Sequence changes in a nanobody against a DRTGG domain-containing protein

The target is a DRTGG domain-containing protein from a Clostridiaceae bacterium, and the sequence shown may be a single domain of it. The binder is a nanobody of 125 residues. Every structure and every binding outcome below is computed; none has been measured. Residues of both proteins are numbered sequentially along the chains shown.

Target sequence: MAYQINHPLKVEEVISALSLNLITDIYDNREVSTGYCCDMLSWVISKLEATACWFTILNSLNVIAVATLSDCPMVVITECEGQIDPNVIVKAKEERVVICSTPMNSFMAACALHNLFNSSSED

Starting design: EVQLVESGGGLVQPGGSLRLSCAASGFSRLWGVMAWFRQAPGKEREGVSGINTNVGITYYADSVKGRFTISSDNAKNTVYLQMNSLRPEDTAVYYCARIRLTPGVDPFLSELAYWGKGTLVTVSS

Here is the predicted structure of the unmutated complex.
């Protein structure tokens, strides 16, 4: 069954509305229309949709490799105050992978994103 | 019409406490980042504290960390600022505002969408 939303969001809008810590740049400000929560990289490779925001507690170089292969619009490292290994940050920038962090756990972050997809515009 | 109404200001001695309230009306629900700014006489407006009411993430200026606590009651569309251990340099008019966050930019340098008329806090012996 396909995940239904009222409207997609741009990467910038997701970051602003969820108060995410931007670790890299936004680059192309791509479209996000779904989310995915998974910490098993082999599963992510097979399941991650091309417009999915990927929530994961992982913060290693392998995350960058998987995000590059899946061409996802953004990765949100959850349960993280922004302390990311500099080597991971350098690689993310080289590969133009959008990395954000948040202290929220993946459930809370995913629920917040869901609410954004289905909320009305407010002033 | 969107309105933000601050209350709870007053005169207090150094070391004292005050709790400010910001009641929001005219929003269908309180979404996004709500913040407190302050402006002392002859000074530039500065950010104090903020909260993303959707996800509970908070921000504090360095000068108030550990002394001030921001919170929200989304059922009442109200944001609170608990100010403890007040100092004379905290004397200012305090304004409630709604912020549009810009990614990678200091939250307090982001664009203000709406703001109230303010409430005066005076910390003096």
């Amino acid at each position: 069954m396909a995940y239904q939303i009222n409207h997609p969001l741009k990467v910038e809008e997701v970051i602003s509305a969820l108060s995410l810590n931007l670790i890299t740049d936004i680059y192309d400000n791509r479209e996000v229309s779904t989310g995915y929560c998974c910490d098993m990289l082999s599963w992510v490779i097979s399941k991650l949709e091309a417009t999915a925001c990927w929530f994961t507690i992982l913060n290693s170089l392998n995350v960058i490799a998987v995000a590059t292969l899946s061409d996802c619009p953004m990765v949100v490292i959850t349960e993280c105050e922004g302390q990311i290994d500099p080597n991971v940050i350098v690689k993310a920038k080289e590969e133009r992978v959008v990395i954000c962090s948040t202290p929220m756990n993946s459930f809370m972050a995913a629920c917040a994103l869901h609410n954004l997809f289905n909320s009305s515009s407010e002033d | 019409e969107v309105q933000l109404v601050e209350s709870g200001g007053g005169l207090v001695q150094p070391g004292g406490s005050l709790r400010l309230s910001c009641a929001a009306s005219g929003f269908s629900r309180l979404w996004g980042v709500m913040a407190w700014f302050r402006q002392a006489p002859g000074k530039e407006r500065e950010g104090v504290s903020g909260i993303n009411t959707n996800v509970g993430i908070t921000y504090y200026a360095d000068s108030v960390k550990g002394r001030f606590t921001i919170s929200s009651d989304n059922a009442k569309n109200t944001v609170y600022l608990q100010m403890n251990s007040l100092r004379p340099e905290d004397t200012a008019v305090y304004y409630c505002a709604r912020i549009r966050l810009t990614p990678g930019v200091d939250p307090f340098l982001s664009e203000l969408a709406y703001w109230g008329k303010g409430t005066l806090v005076t910390v003096s012996s």

The starting design meets the target mainly through its second and third binding loops, CDR2 and CDR3. In CDR2, the side chain of N52 hydrogen-bonds to the backbone of the target's A17 and to S19, which it also packs against. V55 rests on the target's M104, I57 lies against S19, P103 and M104, and Y59 hydrogen-bonds to S19. In CDR3, the binder's L101 makes a backbone hydrogen bond to the target's S16 and packs on S16 and S19, while the binder's own P103 sits against E12, I15 and I26. Each mutant below is compared with the parent, the best design up to that point.

1. The first mutant carries two CDR3 substitutions, R to L at position 100 and Y to A at position 114. In the parent, both residues only graze the target's D123. The predicted affinity shows a large loss, and the parent is retained. The model finds no dependable placement for the mutant, so there are no new contacts to read. Loss of a positive charge near an acidic residue may contribute, but such light contacts explain little of the result.

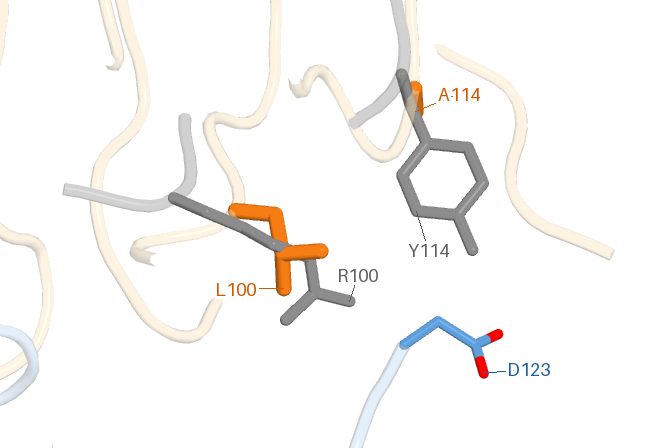
Close-up of R to L at position 100 and Y to A at position 114, laid onto the parent's pose, with the target's D123; old side chains are gray, new ones orange and target residues blue. In every panel, a dashed line is a polar contact in that particular model; the discussion ignores those that don't recur across predictions.

2. This mutant combines Y to L at position 59, L to V at position 101 and Y to S at position 114. Y59 hydrogen-bonds to the target's S19, L101 packs on S16 and S19 and makes a backbone hydrogen bond to S16, and Y114 brushes D123. In a word, the mutant is predicted to be worse, and by a wide margin; the parent stands. Its docking is not reliably resolved. Leucine at 59 cannot replace the tyrosine's hydrogen bond, which may be part of the cost, though the three changes are not separated.

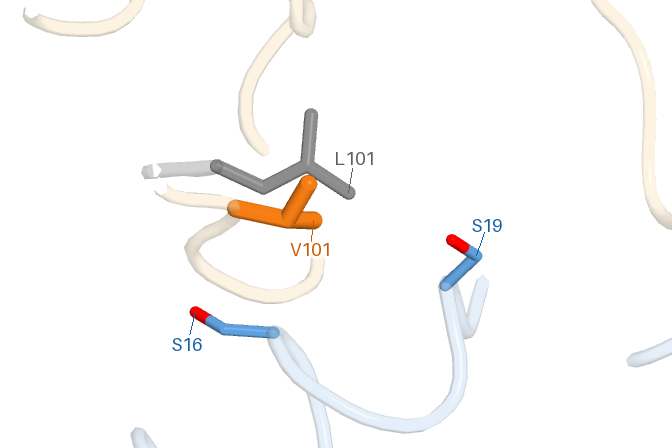
Close-up of L to V at position 101, laid onto the parent's pose, with the target's S16 and S19.

3. Two CDR1 substitutions follow, F to S at position 27 and V to I at position 33. F27 lightly touches the target's D123, and V33 does the same to S19. The mutant is thought to be far less able to bind the target, so neither change is kept. No trustworthy pose emerges. The faint contacts in the parent do not account for so large a predicted drop, nor do they show which substitution matters.

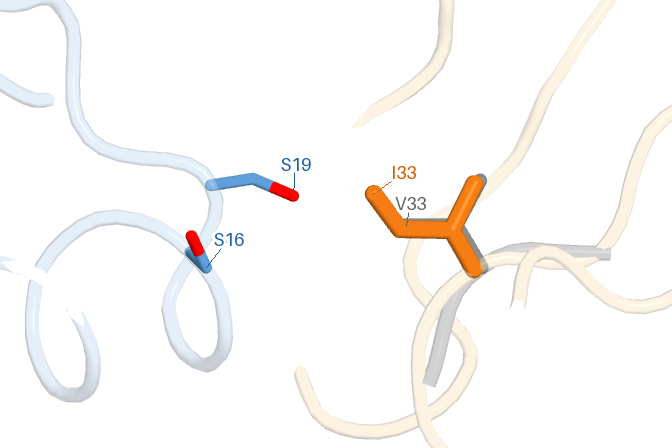
Close-up of V to I at position 33, laid onto the parent's pose, with the target's S16 and S19.

4. The next mutant has S to T at position 28 and G to A at position 32, both in CDR1, and T to L at position 53 in CDR2. None of the three original residues has a steady contact with the target. The mutant is likely a tighter binder than the parent, by prediction, and all three substitutions are carried forward. The pose shifts: T28 skims S120 and S121, A32 packs on A17, and L53 lightly meets E122. The backbones of G26 and F27 gain hydrogen bonds with the backbone of E122, and R29 packs on N115. In exchange, I57 leaves S19 and L101 loses its backbone bond to S16. The small nonpolar contact between A32 and A17 may help, but the gain belongs to the set.

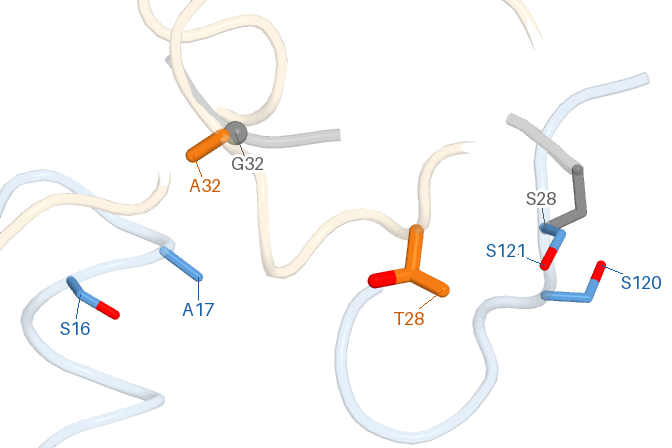
Close-up of S to T at position 28 and G to A at position 32, with the old binder laid onto the new pose and the target's S16, A17, S120 and S121.

5. Here L becomes R at position 30 in CDR1, and A becomes D at position 113 in CDR3. L30 packs on the target's E13, while A113 touches nothing steadily. The modelled mutant is likely a better binder than the parent, and both substitutions are kept. R30 now forms salt bridges with E13, E122 and D123 and packs on D123; D113 remains without a steady contact. I57 packs on S19, P103 and M104, whereas the G26 and F27 bonds to E122 and the R29 contact with N115 disappear. Opposite charges plausibly favor arginine at 30, although position 113 changed at the same time.

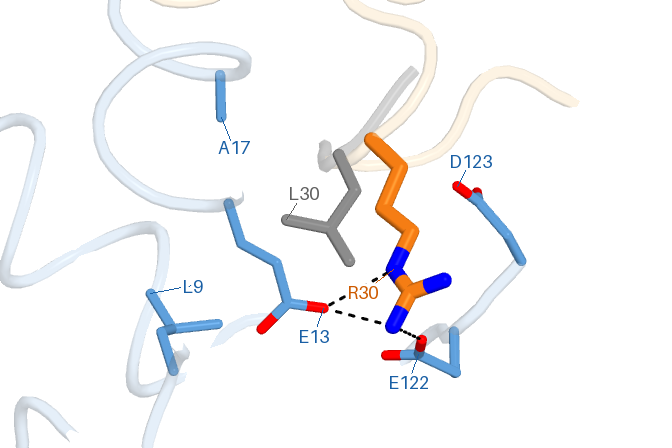
Close-up of L to R at position 30, with the target's L9, E13, A17, E122 and D123.

6. This mutant has V to S at position 55, Y to A at position 59 and L to Q at position 101. In the parent, V55 packs on the target's L18 and M104, Y59 hydrogen-bonds to S19, and L101 packs on S16 and S19 with its backbone bonded to S16. The call is that predicted binding is sharply down, and the parent remains. The modelled complex has no well-defined arrangement. One likely factor is serine at 55, which is small and polar where valine met two nonpolar residues.

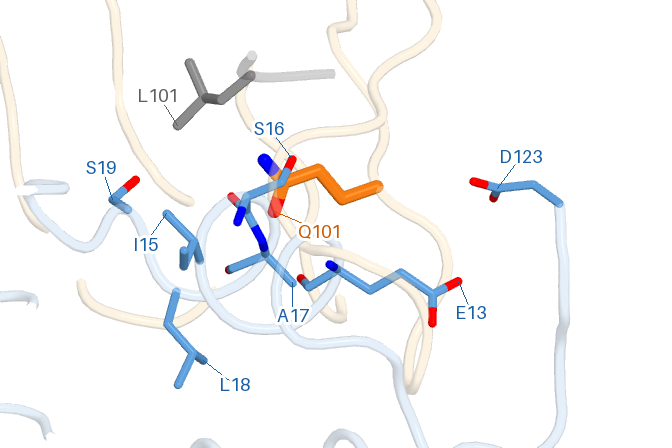
Close-up of L to Q at position 101, laid onto the parent's pose, with the target's E13, I15, S16, A17, L18, S19 and D123.

7. The substitutions are V to Y at position 55 and G to I at position 104. V55 packs on the target's L18 and M104; G104, in CDR3, only skims L22. The predicted affinity again falls heavily, and the parent is unchanged. The mutant's position on the target stays uncertain. Both new side chains are much larger than the old ones, so crowding is a reasonable suspicion, but no contacts are available to confirm it.

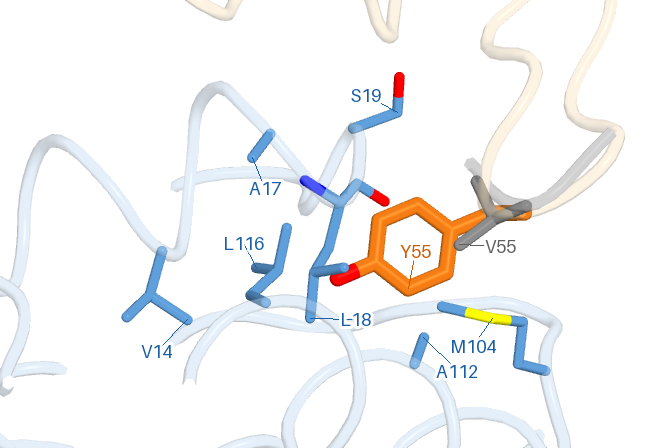
Close-up of V to Y at position 55, laid onto the parent's pose, with the target's V14, A17, L18, S19, M104, A112 and L116.

8. Two neighbors in CDR3 both become isoleucine: R to I at position 100 and L to I at position 101. R100 forms a salt bridge with the target's E12, while L101 packs on S16 and S19 and makes its backbone bond to S16. Summed up in a word, the prediction is worse, and strongly so; the parent holds. I100 has no steady contact, and I101 keeps only the backbone bond. An uncharged side chain cannot pair with E12, and the packing at 101 is lost as well, so either change may be responsible.

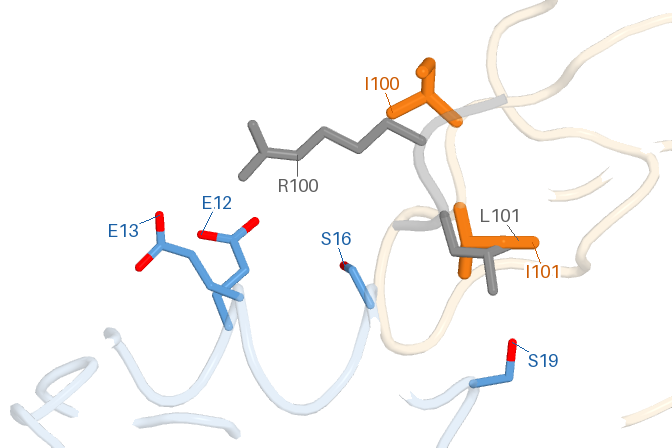
Close-up of L to I at position 101 and R to I at position 100, with the target's E12, E13, S16 and S19.

9. Y to N at position 59 is paired with L to Q at position 101. The parent's Y59 hydrogen-bonds to the target's S19, and L101 packs on S16 and S19 beside its backbone bond to S16. This mutant is expected to be much less able to bind the target, and it is set aside. N59 reaches nothing steadily. Q101 retains the backbone bond and adds a hydrogen bond to S19, but the packing is gone, and I57 also leaves S19. The new polar contact apparently does not repay what the pair of changes removes.

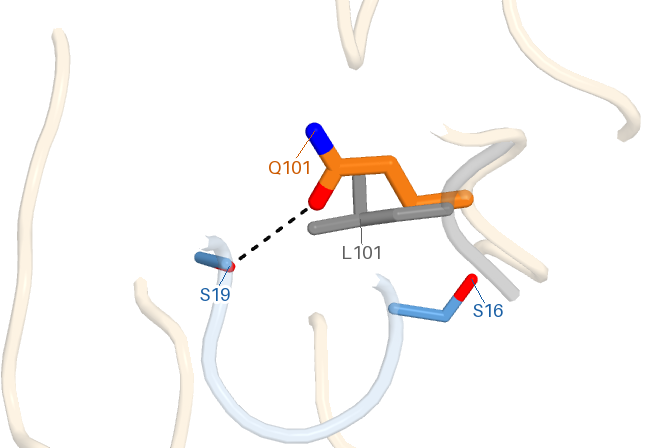
Close-up of L to Q at position 101, with the target's S16 and S19.

10. In CDR2, N becomes D at position 52 and L at position 54. The side chains of both asparagines hydrogen-bond to the backbone of the target's A17, and N52 also bonds to and packs on S19. The mutant is likely far looser than the parent, according to the model, and the parent continues. No settled pose is obtained. Leucine's side chain cannot form hydrogen bonds, so the contact from position 54 is probably lost; the share due to aspartate at 52 is unknown.

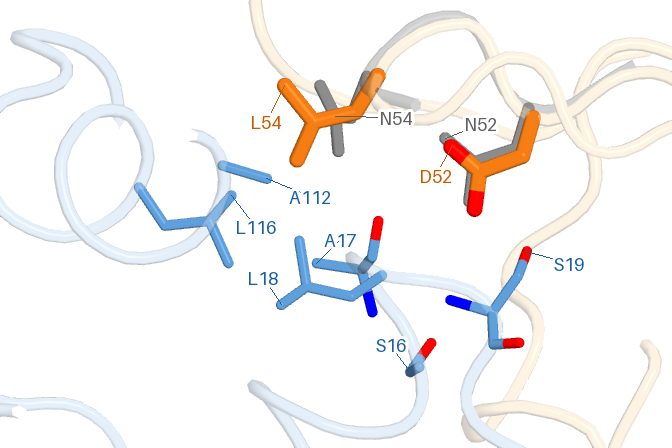
Close-up of N to D at position 52 and N to L at position 54, laid onto the parent's pose, with the target's S16, A17, L18, S19, A112 and L116.

11. T to I at position 28 is joined by P to Q at position 103. T28 now hydrogen-bonds to the target's D123 and packs on it, and the binder's P103 sits against E12, I15, L22 and I26. As modelled, this is likely a much poorer binder than the parent, which is kept. The mutant's interface cannot be read with confidence. Isoleucine cannot supply the threonine's hydrogen bond, and glutamine puts a polar group among mostly nonpolar neighbors; both are possible causes.

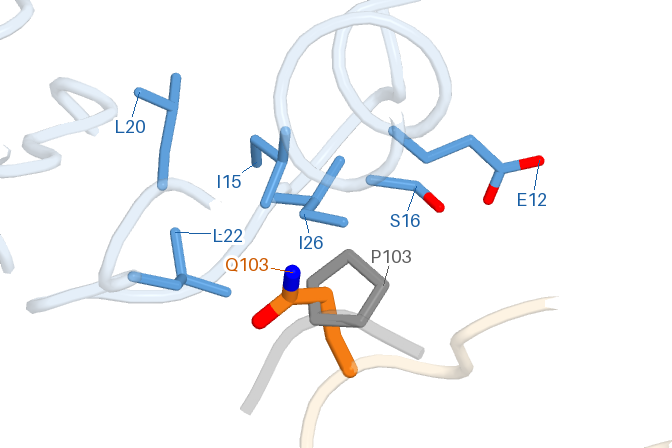
Close-up of P to Q at position 103, with the target's E12, I15, S16, L20, L22 and I26.

12. Three substitutions come together: T to L at position 28, V to I at position 55 and G to A at position 104. T28 bonds to and packs on the target's D123, V55 packs on L18 and M104, and G104 skims L22. Predicted binding is far down, and none of the three is adopted. The model leaves the binding arrangement unresolved. Leucine at 28 cannot make the hydrogen bond to D123, a likely but unproven contributor, since the other two changes are modest in size.

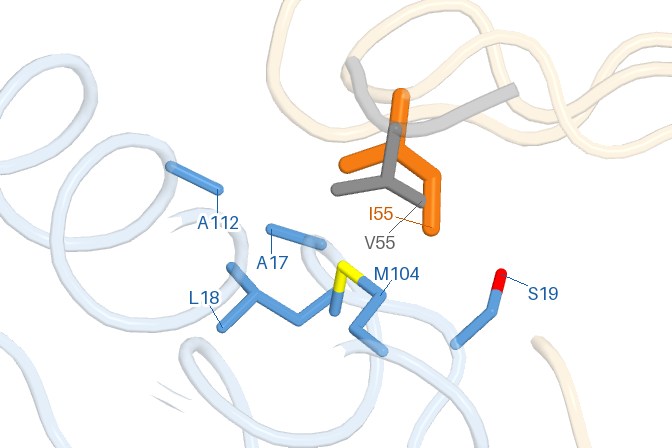
Close-up of V to I at position 55, with the target's A17, L18, S19, M104 and A112.

13. R to S at position 29 in CDR1 accompanies I to M at position 57 in CDR2. R29 packs on the target's L9 and forms a salt bridge with E122, and I57 packs on S19, P103 and M104. The predicted affinity drops by a large amount, leaving the parent in place. No firm placement is found. Serine carries no charge to pair with E122, which may matter; the effect of methionine cannot be separated from it.

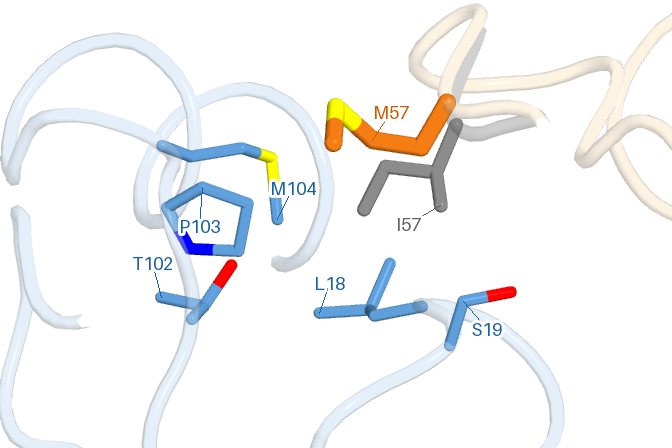
Close-up of I to M at position 57, laid onto the parent's pose, with the target's L18, S19, T102, P103 and M104.

14. V to I at position 33 returns, this time with L to N at position 112 in CDR3. V33 lightly touches the target's S19, and L112 has no steady contact. In a word, the mutant is predicted to be better, and both substitutions join the parent. I33 still only touches S19, N112 still meets nothing steadily, and the salt bridge from R100 to E12 is lost. The contacts therefore do not explain the gain. The result does suggest that isoleucine at 33 is tolerated in this background.

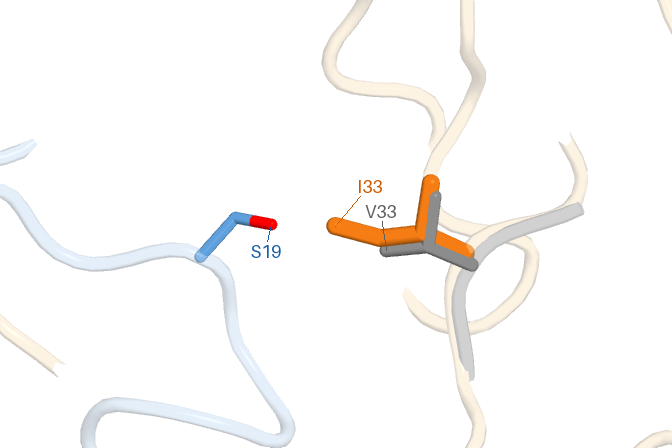
Close-up of V to I at position 33, with the target's S19.

15. The substitutions are R to K at position 29, R to L at position 30 and N to H at position 54. R29 now forms a salt bridge with the target's D123, R30 pairs with E13 and D123 and packs on D123, and N54 hydrogen-bonds to the backbone of A17. The mutant is thought to be far less able to bind the target, and the parent persists. The pose shifts: K29 has no steady contact, L30 grazes S119, and H54 bonds to the backbone of A112 and packs on it. I57 also loses M104. Leucine's lack of charge probably contributes by ending the pairing at 30.

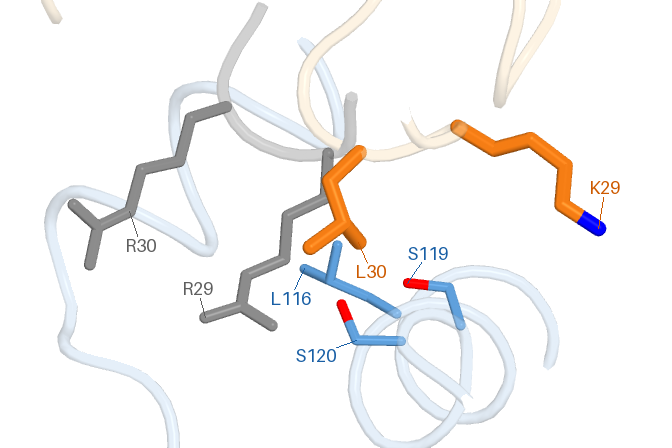
Close-up of R to L at position 30 and R to K at position 29, with the old binder laid onto the new pose and the target's L116, S119 and S120.

16. This mutant joins R to F at position 30, N to H at position 54 and R to G at position 100. R30 pairs with the target's E13 and D123, N54 bonds to the backbone of A17, and R100 now only grazes S16. The mutant is likely much looser than the parent, in computed terms, and is not carried forward. It lacks a well-supported pose. Phenylalanine has no charge to offer the two acids, a plausible part of a loss shared by three changes.

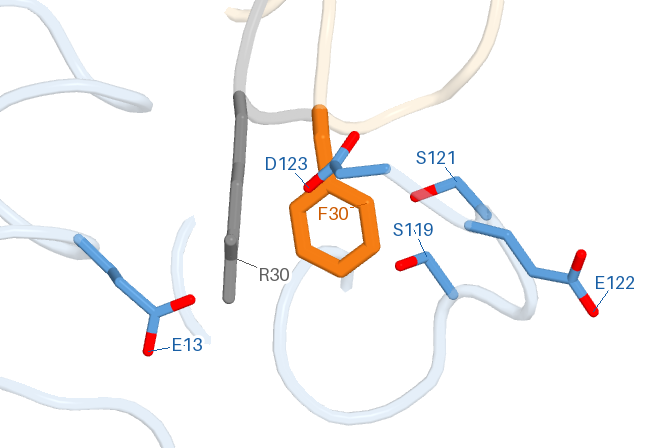
Close-up of R to F at position 30, laid onto the parent's pose, with the target's E13, S119, S121, E122 and D123.

17. R to F at position 29 is combined with G to K at position 104. R29 forms a salt bridge with the target's D123, and G104 lightly touches L22. The model rates this as likely a far poorer binder than the parent, which is retained. How the mutant would sit is unclear. Phenylalanine cannot maintain the salt bridge, and lysine is both larger than glycine and charged beside a leucine, so the two effects remain entangled.

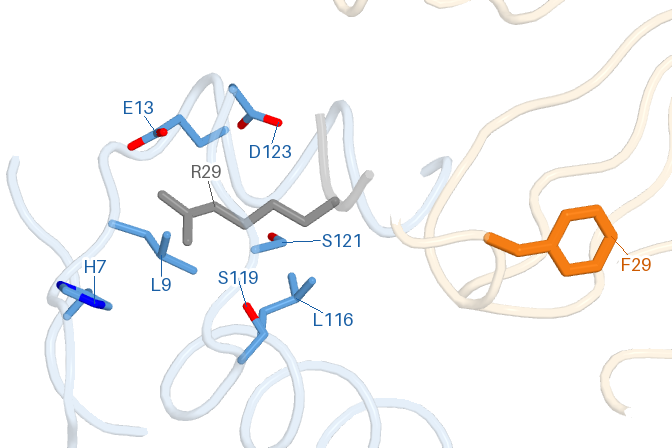
Close-up of R to F at position 29, laid onto the parent's pose, with the target's H7, L9, E13, L116, S119, S121 and D123.

The best design overall is the parent that emerges from the fourteenth mutant. It differs from the start by T28, R30, A32, I33, L53, N112 and D113, and is predicted to bind far better than the starting design.

Final design: EVQLVESGGGLVQPGGSLRLSCAASGFTRRWAIMAWFRQAPGKEREGVSGINLNVGITYYADSVKGRFTISSDNAKNTVYLQMNSLRPEDTAVYYCARIRLTPGVDPFLSENDYWGKGTLVTVSS

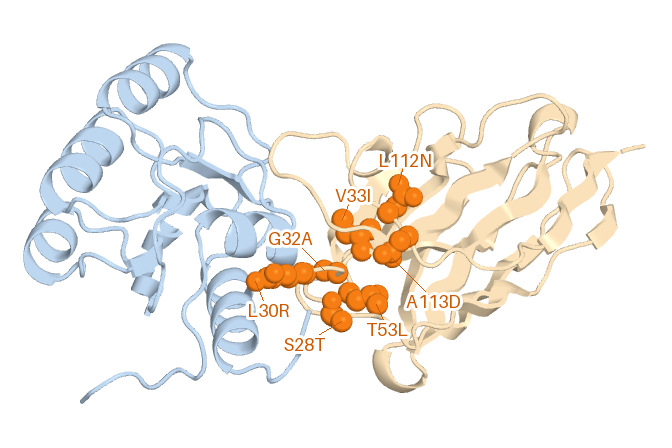
The whole final complex, with the target in pale blue, the binder in pale orange and the side chains that differ from the start as orange spheres.

What the predictions favor is a binder that answers two different surfaces. Toward the target's acidic residues E13 and D123, they favor arginine at positions 29 and 30 and a small hydrogen-bonding threonine at 28. Uncharged replacements at either arginine accompany large predicted losses, and so does lysine at 29, though always alongside other changes.

Around the target's S16, A17 and S19, asparagine at 52 and 54 and tyrosine at 59 supply hydrogen bonds, while leucine at 101 adds packing to its backbone bond. Substitutions at 59 were always tested with one at 101, so their separate weights are unknown. Against the nonpolar residues, the favored side chains are valine at 55, toward L18 and M104; isoleucine at 57, toward P103 and M104; and proline at 103, toward I15, L22 and I26.

The predictions advise against removing charge at 29 or 30, replacing the hydrogen-bonding residues with aliphatic ones, or placing polar side chains at 55 or 103. Glycine at 104 is also best left alone, since alanine, isoleucine and lysine all appear in much weaker mutants. Arginine at 100 is less clear: its replacements all accompany losses, yet its salt bridge to E12 disappears in the best design. The benefits of N112 and D113, which make no steady contact, remain unexplained.